Biochemist: What are we starting from?

Structural biologist: The target is pathogenesis-related protein 10 from Petrosaviidae: MASTNSWTVEIASPVAAPRLFRAAVMDWHTLAPKVTSHVVASAHPVEGEGGVGSVRQFNFTSAMPFGFVKERLEFLDVDKCECKSTLVEGGGIGVAIETAASHVKVESAAGGGCVVKVDSTYKLLPGVEVQDEITKAKESVTNIFKAAEAYLVANPEAYN

Biochemist: And the binder is this 93-residue miniprotein: EEVKLKLPKNPTPEDVDKFIKEFKELLEKYKNDPEKAEEAKKQFQENYVKNAPAKKIKLFKELVKKYFKDDKNFQEHYEVFMAALIFGFGYPQ

A model of the two together, with the target as the first chain:
């Protein structure tokens, strides 16, 4: 018997929403090996050309407990800076989780910059218990967006 | 001399204890040999993912704290490692 759970994290950034969405979400497979090379060894599309239904693969260093993940883009609205993805292979699939999905939306903030909202929905395999891992997962997602943000601040021409 | 690290399937608590202790000993043995240290880490990952199902996550965390008590960076890394195992992604600092 599997159970379904979710968590949400919000991340504020001084970077404009479309720019952060392009770097940290749409093109993250390009940027991750550059700015988080201690974790991501390489990443690339393996199916499709980046639209809905496409799949990309991230290959990890020994910093990660698994060698790769593949994720499918299920929904994309570039104008709203919104996407939904599922984990289709690798990672914790078959080890700790049965399914995992994410929903990312980046909204412009009233004073400039943006707020990223990430919702994660997952089904645990029977007998798996979650303790402090949700806190660490929220920190990890935050680190992704902050790494992309740092790159964008340092490279004013990138992803405009 | 080849790097060897093995965790049996359906490991007992004693098997897990020995596994993490041996991993620490390998990292100390190869502290000046980056290639063999990386191989030990790869074998740790492969054995952990394949042979220690998620029911043992708590035990692994406790034993990492025990054997790596003086290595806060590895302890922090391992906590994110465990979160990544559950959620399918995670990025250690």
């Amino acid at each position: 018997m599997a159970s379904t759970n979710s968590w949400t994290v919000e991340i504020a950034s001084p970077v404009a929403a479309p720019r952060l969405f392009r770097a940290a979400v749409m093109d993250w497979h390009t940027l991750a090996p550059k700015v988080t090379s201690h974790v991501v060894a390489s990443a690339h599309p393996v199916e499709g050309e980046g639209g809905v239904g496409s799949v990309r693969q991230f290959n990890f260093t020994s910093a990660m407990p698994f060698g790769f993940v593949k994720e499918r883009l299920e929904f994309l609205d570039v104008d709203k800076c919104e996407c939904k993805s599922t984990l289709v292979e690798g990672g914790g699939i078959g080890v700790a989780i049965e399914t995992a999905a994410s929903h990312v939306k980046v909204e412009s903030a009233a004073g400039g910059g943006c707020v990223v909202k990430v919702d994660s929905t997952y089904k645990l395999l029977p007998g798996v218990e979650v303790q402090d891992e949700i806190t660490k997962a929220k920190e990890s997602v935050t680190n992704i967006f902050k790494a992309a943000e740092a790159y964008l601040v340092a490279n004013p021409e990138a992803y405009n | 001399e080849e790097v060897k690290l093995k965790l049996p399937k359906n490991p007992t608590p004693e098997d897990v204890d020995k596994f993490i202790k041996e991993f620490k000993e390998l990292l100390e043995k190869y502290k000046n040999d980056p290639e063999k240290a990386e191989e030990a880490k790869k074998q740790f990952q492969e054995n952990y993912v394949k042979n220690a199902p998620a029911k043992k996550i708590k035990l692994f965390k406790e034993l990492v704290k025990k054997y790596f008590k003086d290595d806060k960076n590895f302890q922090e890394h391992y906590e994110v490692f465990m979160a990544a195992l559950i959620f399918g992604f995670g990025y250690p600092q």

How does it sit?

Structural biologist: Every structure and outcome here is computed from modeled complexes, not measured. The binder's fourth helix supplies much of the interface. Its Phe87 lies against the target's Trp7, Tyr122, Glu133, Ile134 and Ala137, while its Phe81 and Ala84 meet the target's Pro65. Binder residues Glu76 and Glu79 form salt bridges with target Lys136, and binder Lys61 pairs with target Glu133. This design is our first baseline. Substitutions are always in the binder, and the residues they touch are the target's.

Biochemist: The first mutant has valine in place of Ile57 and aspartate in place of Tyr91. What do the originals touch?

Structural biologist: Ile57, in the third helix, has no steady contact. Tyr91, in the tail, hydrogen-bonds to Trp28 and rests against it, Thr36, Val39, Val40 and Ile144. The mutant ranks worse, with no reliable pose. A charge may suit that largely nonpolar patch poorly.

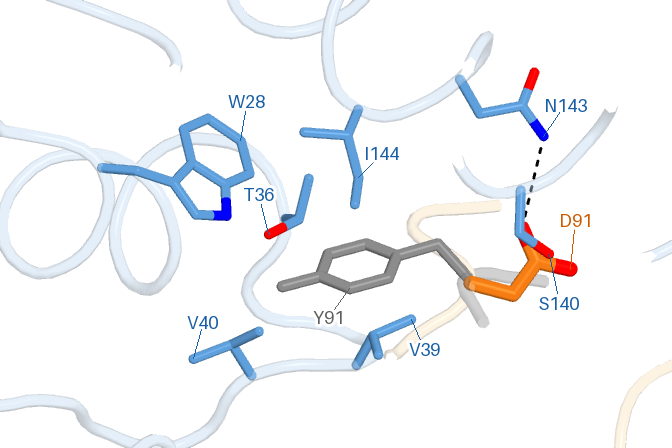
Aspartate in place of Tyr91 near target Trp28, Val39 and Ile144, with old side chains gray, new ones orange and target residues blue. Here and below, any dashes link polar atoms that lie close in one sampled model; the discussion ignores those that don't recur across predictions.

Biochemist: What about phenylalanine in place of Ile57 and leucine in place of Pro92?

Structural biologist: Pro92 touches Val39, and its backbone hydrogen-bonds to His38. The predicted effect is positive, and this becomes the baseline. Phe57 reaches Val95, Ala96 and Val128, while Leu92 only grazes Ile144. The ring's new hydrophobic contacts are a plausible reason, though the tail also shifts and the binder's Glu79 loses its salt bridge.

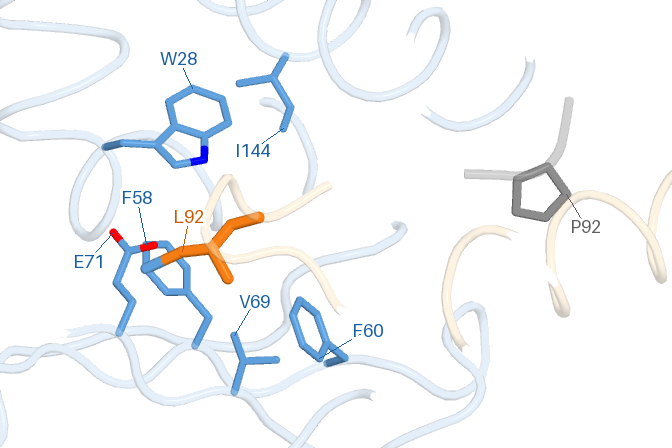
Leucine in place of Pro92, with the old binder overlaid on the new pose, near target Trp28, Phe58 and Ile144.

Biochemist: On that baseline, glutamine in place of Glu79 and aspartate in place of Val80?

Structural biologist: Both fourth-helix residues lie against Lys136, and Glu79 is close to the like charge of Asp132. This is a much poorer predicted binder, with no dependable placement. The old contacts don't explain why.

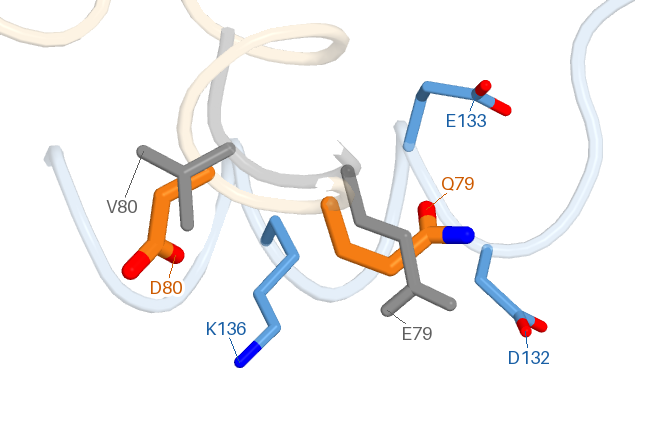
Glutamine in place of Glu79 and aspartate in place of Val80, beside target Asp132, Glu133 and Lys136.

Biochemist: And glutamine in place of Glu79 with valine in place of Tyr91?

Structural biologist: Glu79 sits as before, and Tyr91 now rests on Ser120. The pair is expected to hurt. The pose is uncertain, and neither substitution can be singled out.

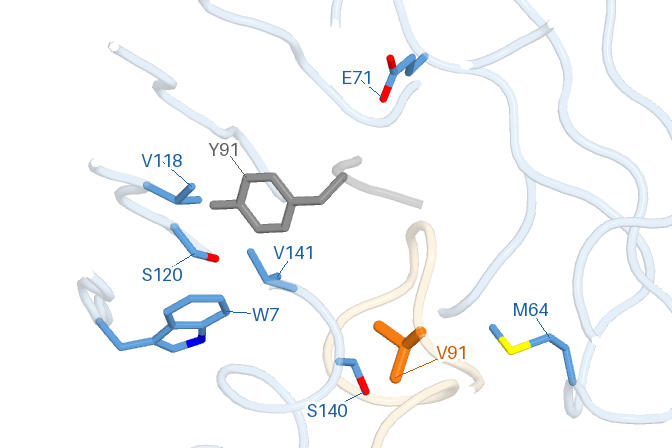
Valine in place of Tyr91, overlaid on the earlier pose, near target Trp7, Ser120 and Val141.

Biochemist: How about arginine in place of Met82 and leucine in place of Ala84?

Structural biologist: Met82 leans on Glu133, and Ala84 nestles against Met64 and Pro65. The mutant ranks far worse and has no convincing pose. Arginine could in principle pair with the glutamate, but leucine may be too large for alanine's space.

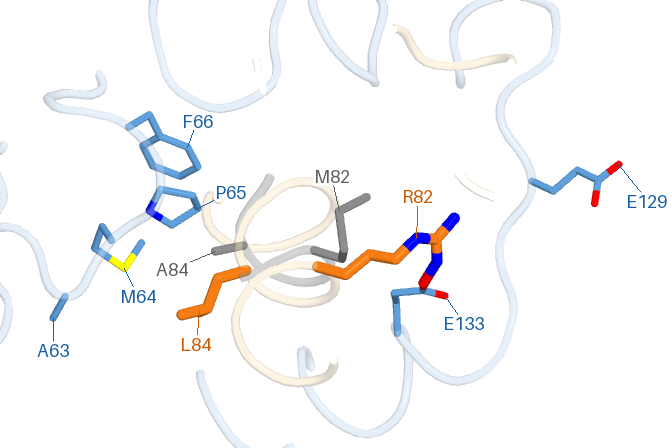
Leucine in place of Ala84 and arginine in place of Met82, near target Met64, Pro65 and Glu133.

Biochemist: Lysine in place of Ala83, with valine in place of Phe89?

Structural biologist: Ala83 sits against Glu133 and Lys136, while Phe89, in the tail, just brushes Val69. The predicted effect is strongly negative, leaving the placement unresolved. A long, positive side chain might crowd the target's helix and repel Lys136.

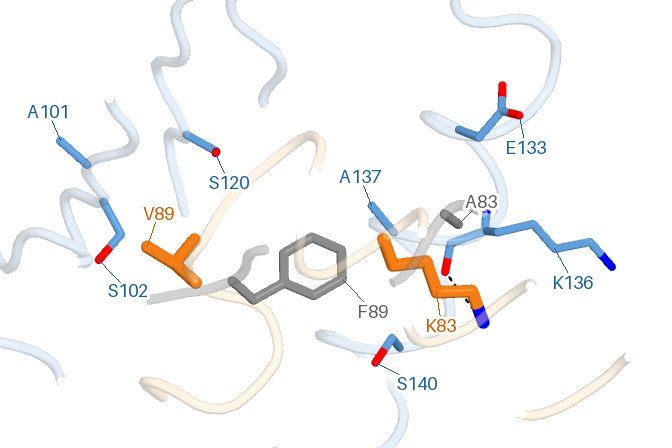
Valine in place of Phe89 and lysine in place of Ala83, near target Ser102, Glu133 and Lys136.

Biochemist: What of tyrosine in place of Phe57, glutamine in place of Glu79 and aspartate in place of Gln93?

Structural biologist: Phe57 covers Val95, Ala96 and Val128, Glu79 remains by Lys136, and the terminal Gln93 skims Val39. Together they are expected to hurt badly. With no trustworthy pose, the cause stays open.

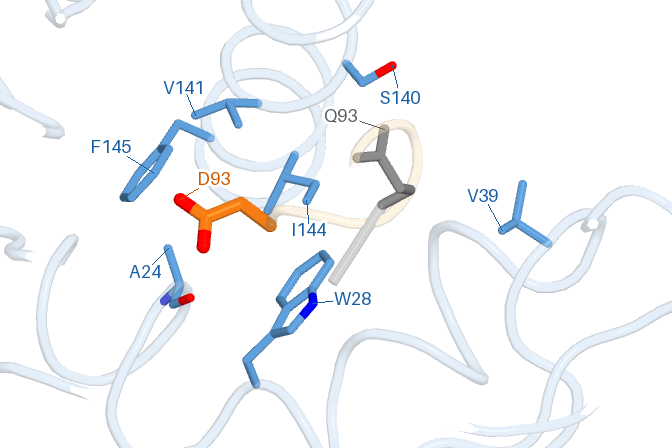
Aspartate in place of Gln93, overlaid on the earlier pose, near target Trp28, Val39 and Ile144.

Biochemist: Suppose we put asparagine in place of Phe87, phenylalanine in place of Tyr91 and isoleucine in place of Leu92.

Structural biologist: Phe87 is surrounded by Trp7, Tyr122, Val130, Glu133, Ile134 and Ala137. Tyr91 meets Ser120, and Leu92 hardly reaches Ile144. This mutant is predicted to bind far more weakly, without a settled pose. Losing Phe87 is the likeliest cause, since small, polar asparagine would poorly fill that largely hydrophobic pocket.

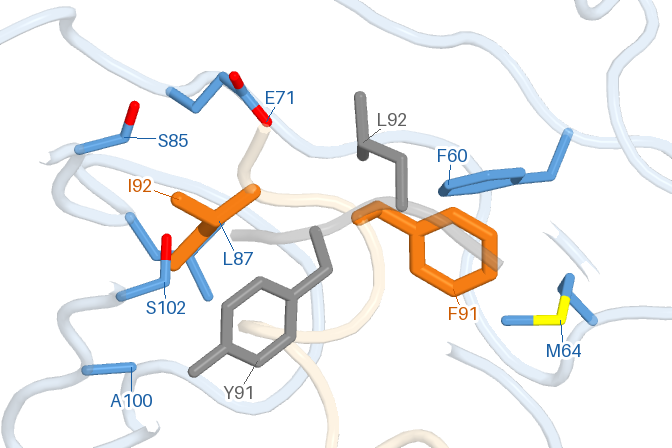
Phenylalanine in place of Tyr91 and isoleucine in place of Leu92, near target Phe60, Met64 and Glu71.

Biochemist: And isoleucine in place of both Phe57 and Leu92?

Structural biologist: Phe57 still has its nonpolar patch, and Leu92 its light touch on Ile144. The mutant ranks worse, and its pose is unclear. Isoleucine at 57 made no steady contact at the start, so giving up the ring's reach may matter.

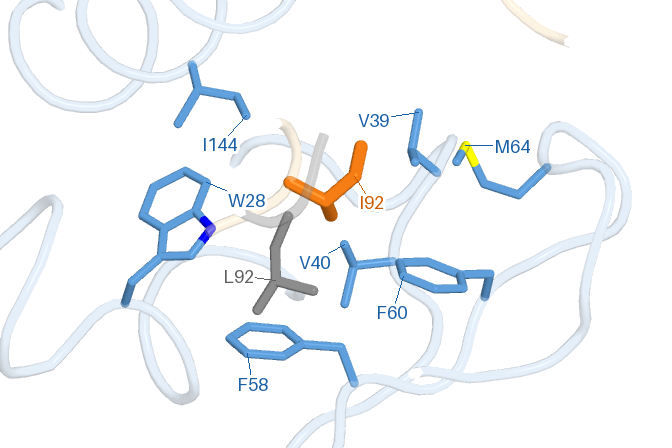
Isoleucine in place of Leu92, near target Trp28, Val39 and Ile144.

Biochemist: Then tyrosine in place of Phe57, leucine in place of Lys58 and aspartate in place of Phe89?

Structural biologist: Beside Phe57 and its patch, Lys58 grazes Glu129, and Phe89 grazes Val69. The result is a far poorer predicted binder with no reliable pose. Both tyrosine mutants fare badly, perhaps because the hydroxyl suits the patch poorly, but each carries other substitutions.

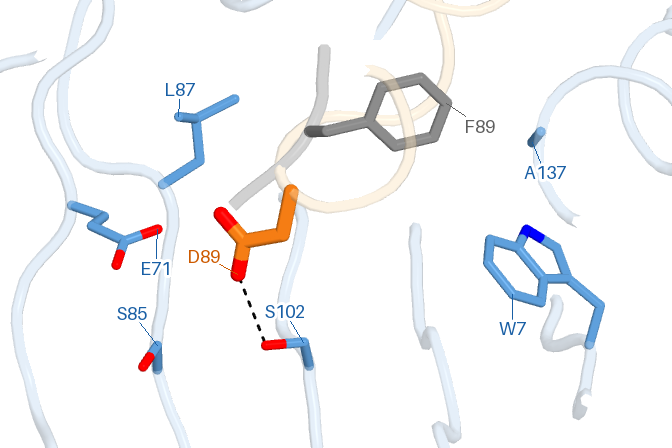
Aspartate in place of Phe89, near target Trp7, Glu71 and Leu87.

Biochemist: What happens with aspartate in place of Val80, glycine in place of Phe89 and valine in place of Tyr91?

Structural biologist: The originals meet Lys136, Val69 (faintly) and Ser120, respectively. This combination is predicted to bind more tightly and becomes the baseline. Asp80 forms a salt bridge with Lys136, Val91 settles against Trp7 and Val141, and Gly89 brushes Phe66 and Val69. Asp80 and Val91 each appeared in a poorer mutant, so context seems to matter. Glycine's flexibility may let the tail fit.

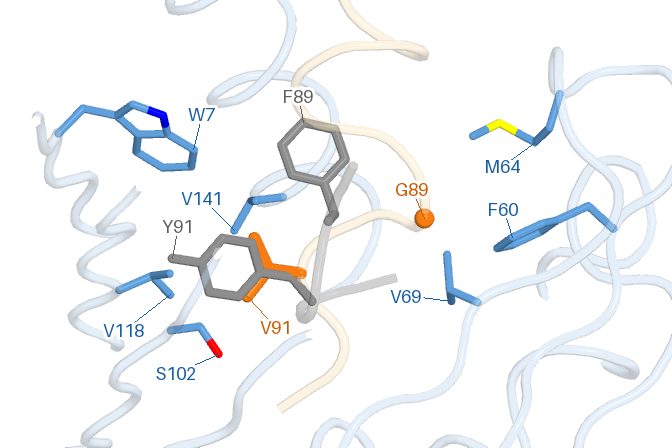
Valine in place of Tyr91 and glycine in place of Phe89, near target Trp7, Val69 and Val141.

Biochemist: From there, arginine in place of Ala83 and tryptophan in place of Gln93?

Structural biologist: Ala83 still abuts Glu133 and Lys136, and Gln93 now lightly touches Glu71. The predicted effect is strongly negative, with no credible pose. As with lysine, position 83 may not accept a long cation, although the bulky tryptophan could also contribute.

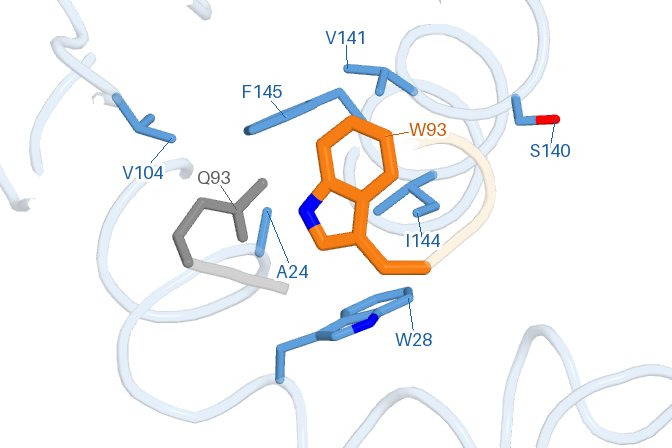
Tryptophan in place of Gln93, overlaid on the earlier pose, near target Trp28, Ile144 and Phe145.

Biochemist: Arginine in place of Gln45, with aspartate in place of Phe57?

Structural biologist: Gln45, in the second helix, skims Pro65, and Phe57 rests on Val128. This ranks far worse and cannot be placed with confidence. Aspartate would remove a hydrophobic contact and bring negative charge near Glu129, which may explain it.

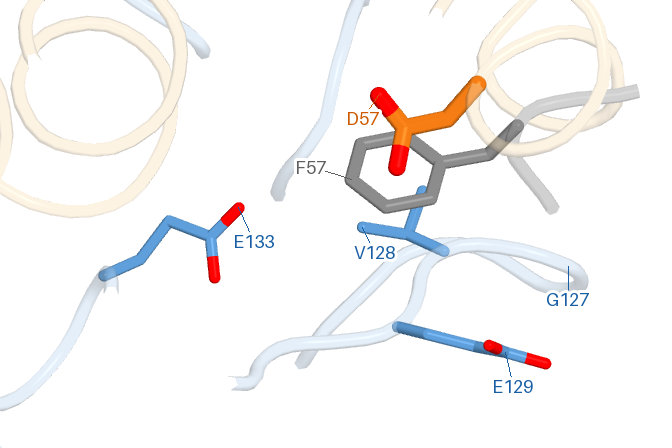
Aspartate in place of Phe57, near target Val128, Glu129 and Glu133.

Biochemist: And proline in place of Phe57, with asparagine in place of Phe81?

Structural biologist: Those rings lie on Val128 and Pro65, respectively. The substitutions are expected to hurt greatly. Asn81 still meets Pro65, but Pro57 has no steady contact, and the salt bridge from binder Lys61 to Glu133 disappears. Proline may distort the third helix, which carries that lysine.

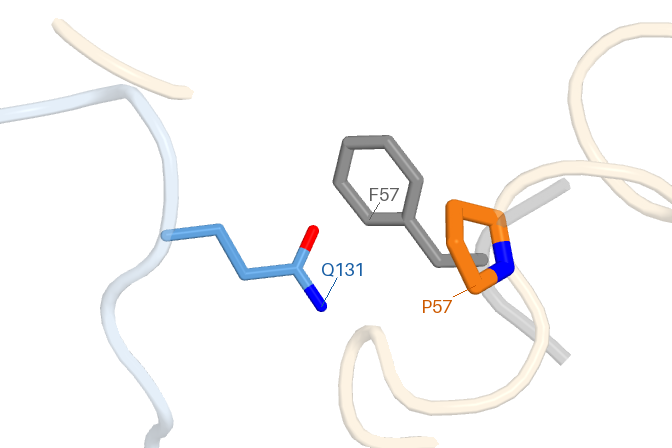
Proline in place of Phe57, with the old binder overlaid on the new pose and target Gln131 drawn.

Biochemist: How about arginine in place of Asp80 and tyrosine in place of Phe81?

Structural biologist: Asp80 pairs with Lys136, and Phe81 sits on Pro65. The mutant is predicted to bind much more weakly, and no firm pose emerges. Reversing the charge probably turns attraction to Lys136 into repulsion, though tyrosine's share is unknown.

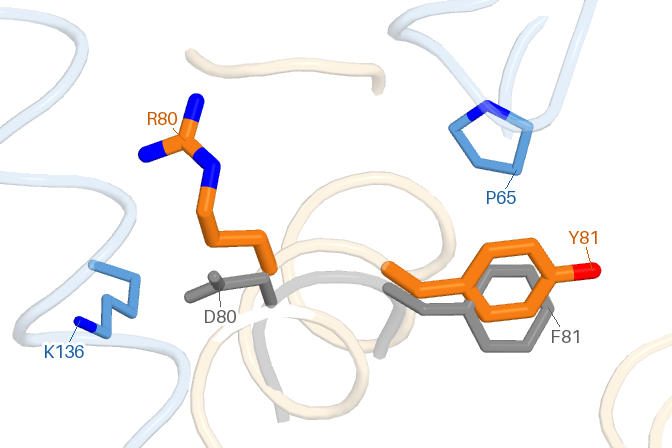
Arginine in place of Asp80 and tyrosine in place of Phe81, beside target Pro65 and Lys136.

Biochemist: What about tryptophan in place of His77 and glutamine in place of Glu79?

Structural biologist: His77, in the fourth helix, has no steady contact, while Glu79 lies on Lys136 near Asp132. This ranks far better and becomes the baseline. Gln79 keeps the Lys136 contact without the like-charge pairing. The binder's Lys58 gains a salt bridge to Glu129, and its Gln45 settles on Pro65. Relieving repulsion may help now that Asp80 pairs with Lys136, but earlier glutamine mutants ranked worse. Trp77 has no steady contact either, so any benefit from it is probably indirect.

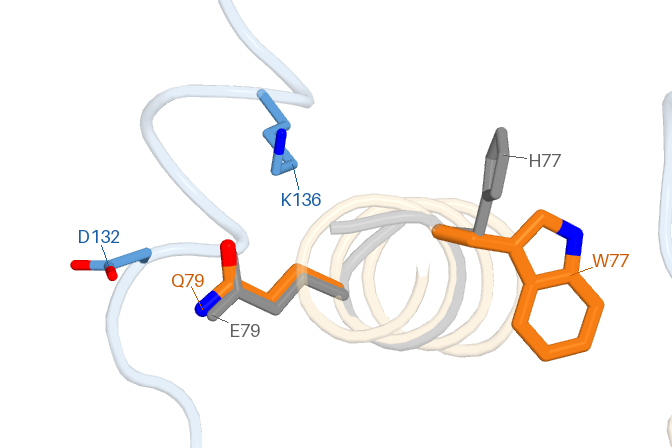
Glutamine in place of Glu79 and tryptophan in place of His77, with target Asp132 and Lys136.

Biochemist: And tryptophan in place of Phe57, with serine in place of Asp80?

Structural biologist: Phe57 now spans Val128 and Glu129, and Asp80 holds its salt bridge. The predicted effect is about neutral, so the baseline stays. Trp57 contacts Ala96 and Val128 and hydrogen-bonds to the backbone of Glu129, while Ser80 hydrogen-bonds to Lys136. Both may be adequate replacements, or a gain may offset a loss.

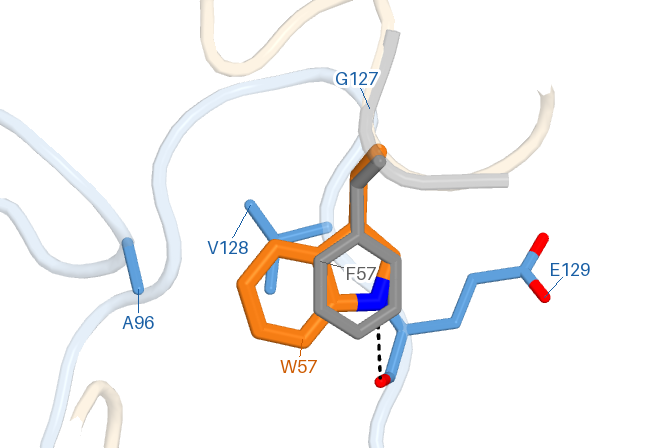
Tryptophan in place of Phe57, near target Ala96, Val128 and Glu129.

Biochemist: Which design comes out best overall?

Structural biologist: The one carrying Phe57, Trp77, Gln79, Asp80, Gly89, Val91 and Leu92, which ranks far better than the start and has a confidently predicted interface: EEVKLKLPKNPTPEDVDKFIKEFKELLEKYKNDPEKAEEAKKQFQENYVKNAPAKKFKLFKELVKKYFKDDKNFQEWYQDFMAALIFGGGVLQ

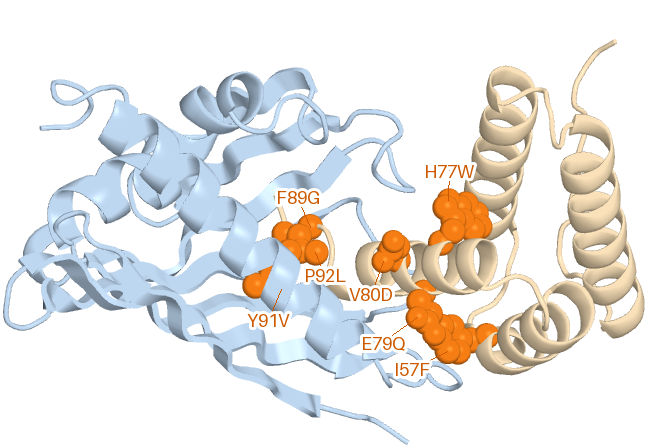
The whole final complex, with the target pale blue, the binder pale orange and side chains that differ from the start as orange spheres.

Biochemist: So what does this target want from a binder?

Structural biologist: The predictions favor a hydrophobic core along the binder's fourth helix, with Phe87 in the pocket by the target's Trp7 and Tyr122, Phe81 on the target's Pro65, and small residues at 83 and 84. Binder position 57 suits phenylalanine, or possibly tryptophan, against the target's Val128. In the tail, the favored combination is a flexible Gly89 with nonpolar Val91 and Leu92, the latter two against the target's Val141.

Around that core, they favor complementary polar groups. Binder Lys58 and Lys61 face the target's Glu129 and Glu133, while binder Glu76 and an acid or hydrogen-bond partner at 80 face its Lys136. In that setting, with Trp77 present, a neutral residue at 79 suits the nearby target Asp132.

They argue against positive charge at binder positions 80 and 83, extra bulk at 84, aspartate or proline at 57, and a small polar residue at 87. Since every mutant combines substitutions, these preferences remain inferences that may depend on the surrounding sequence.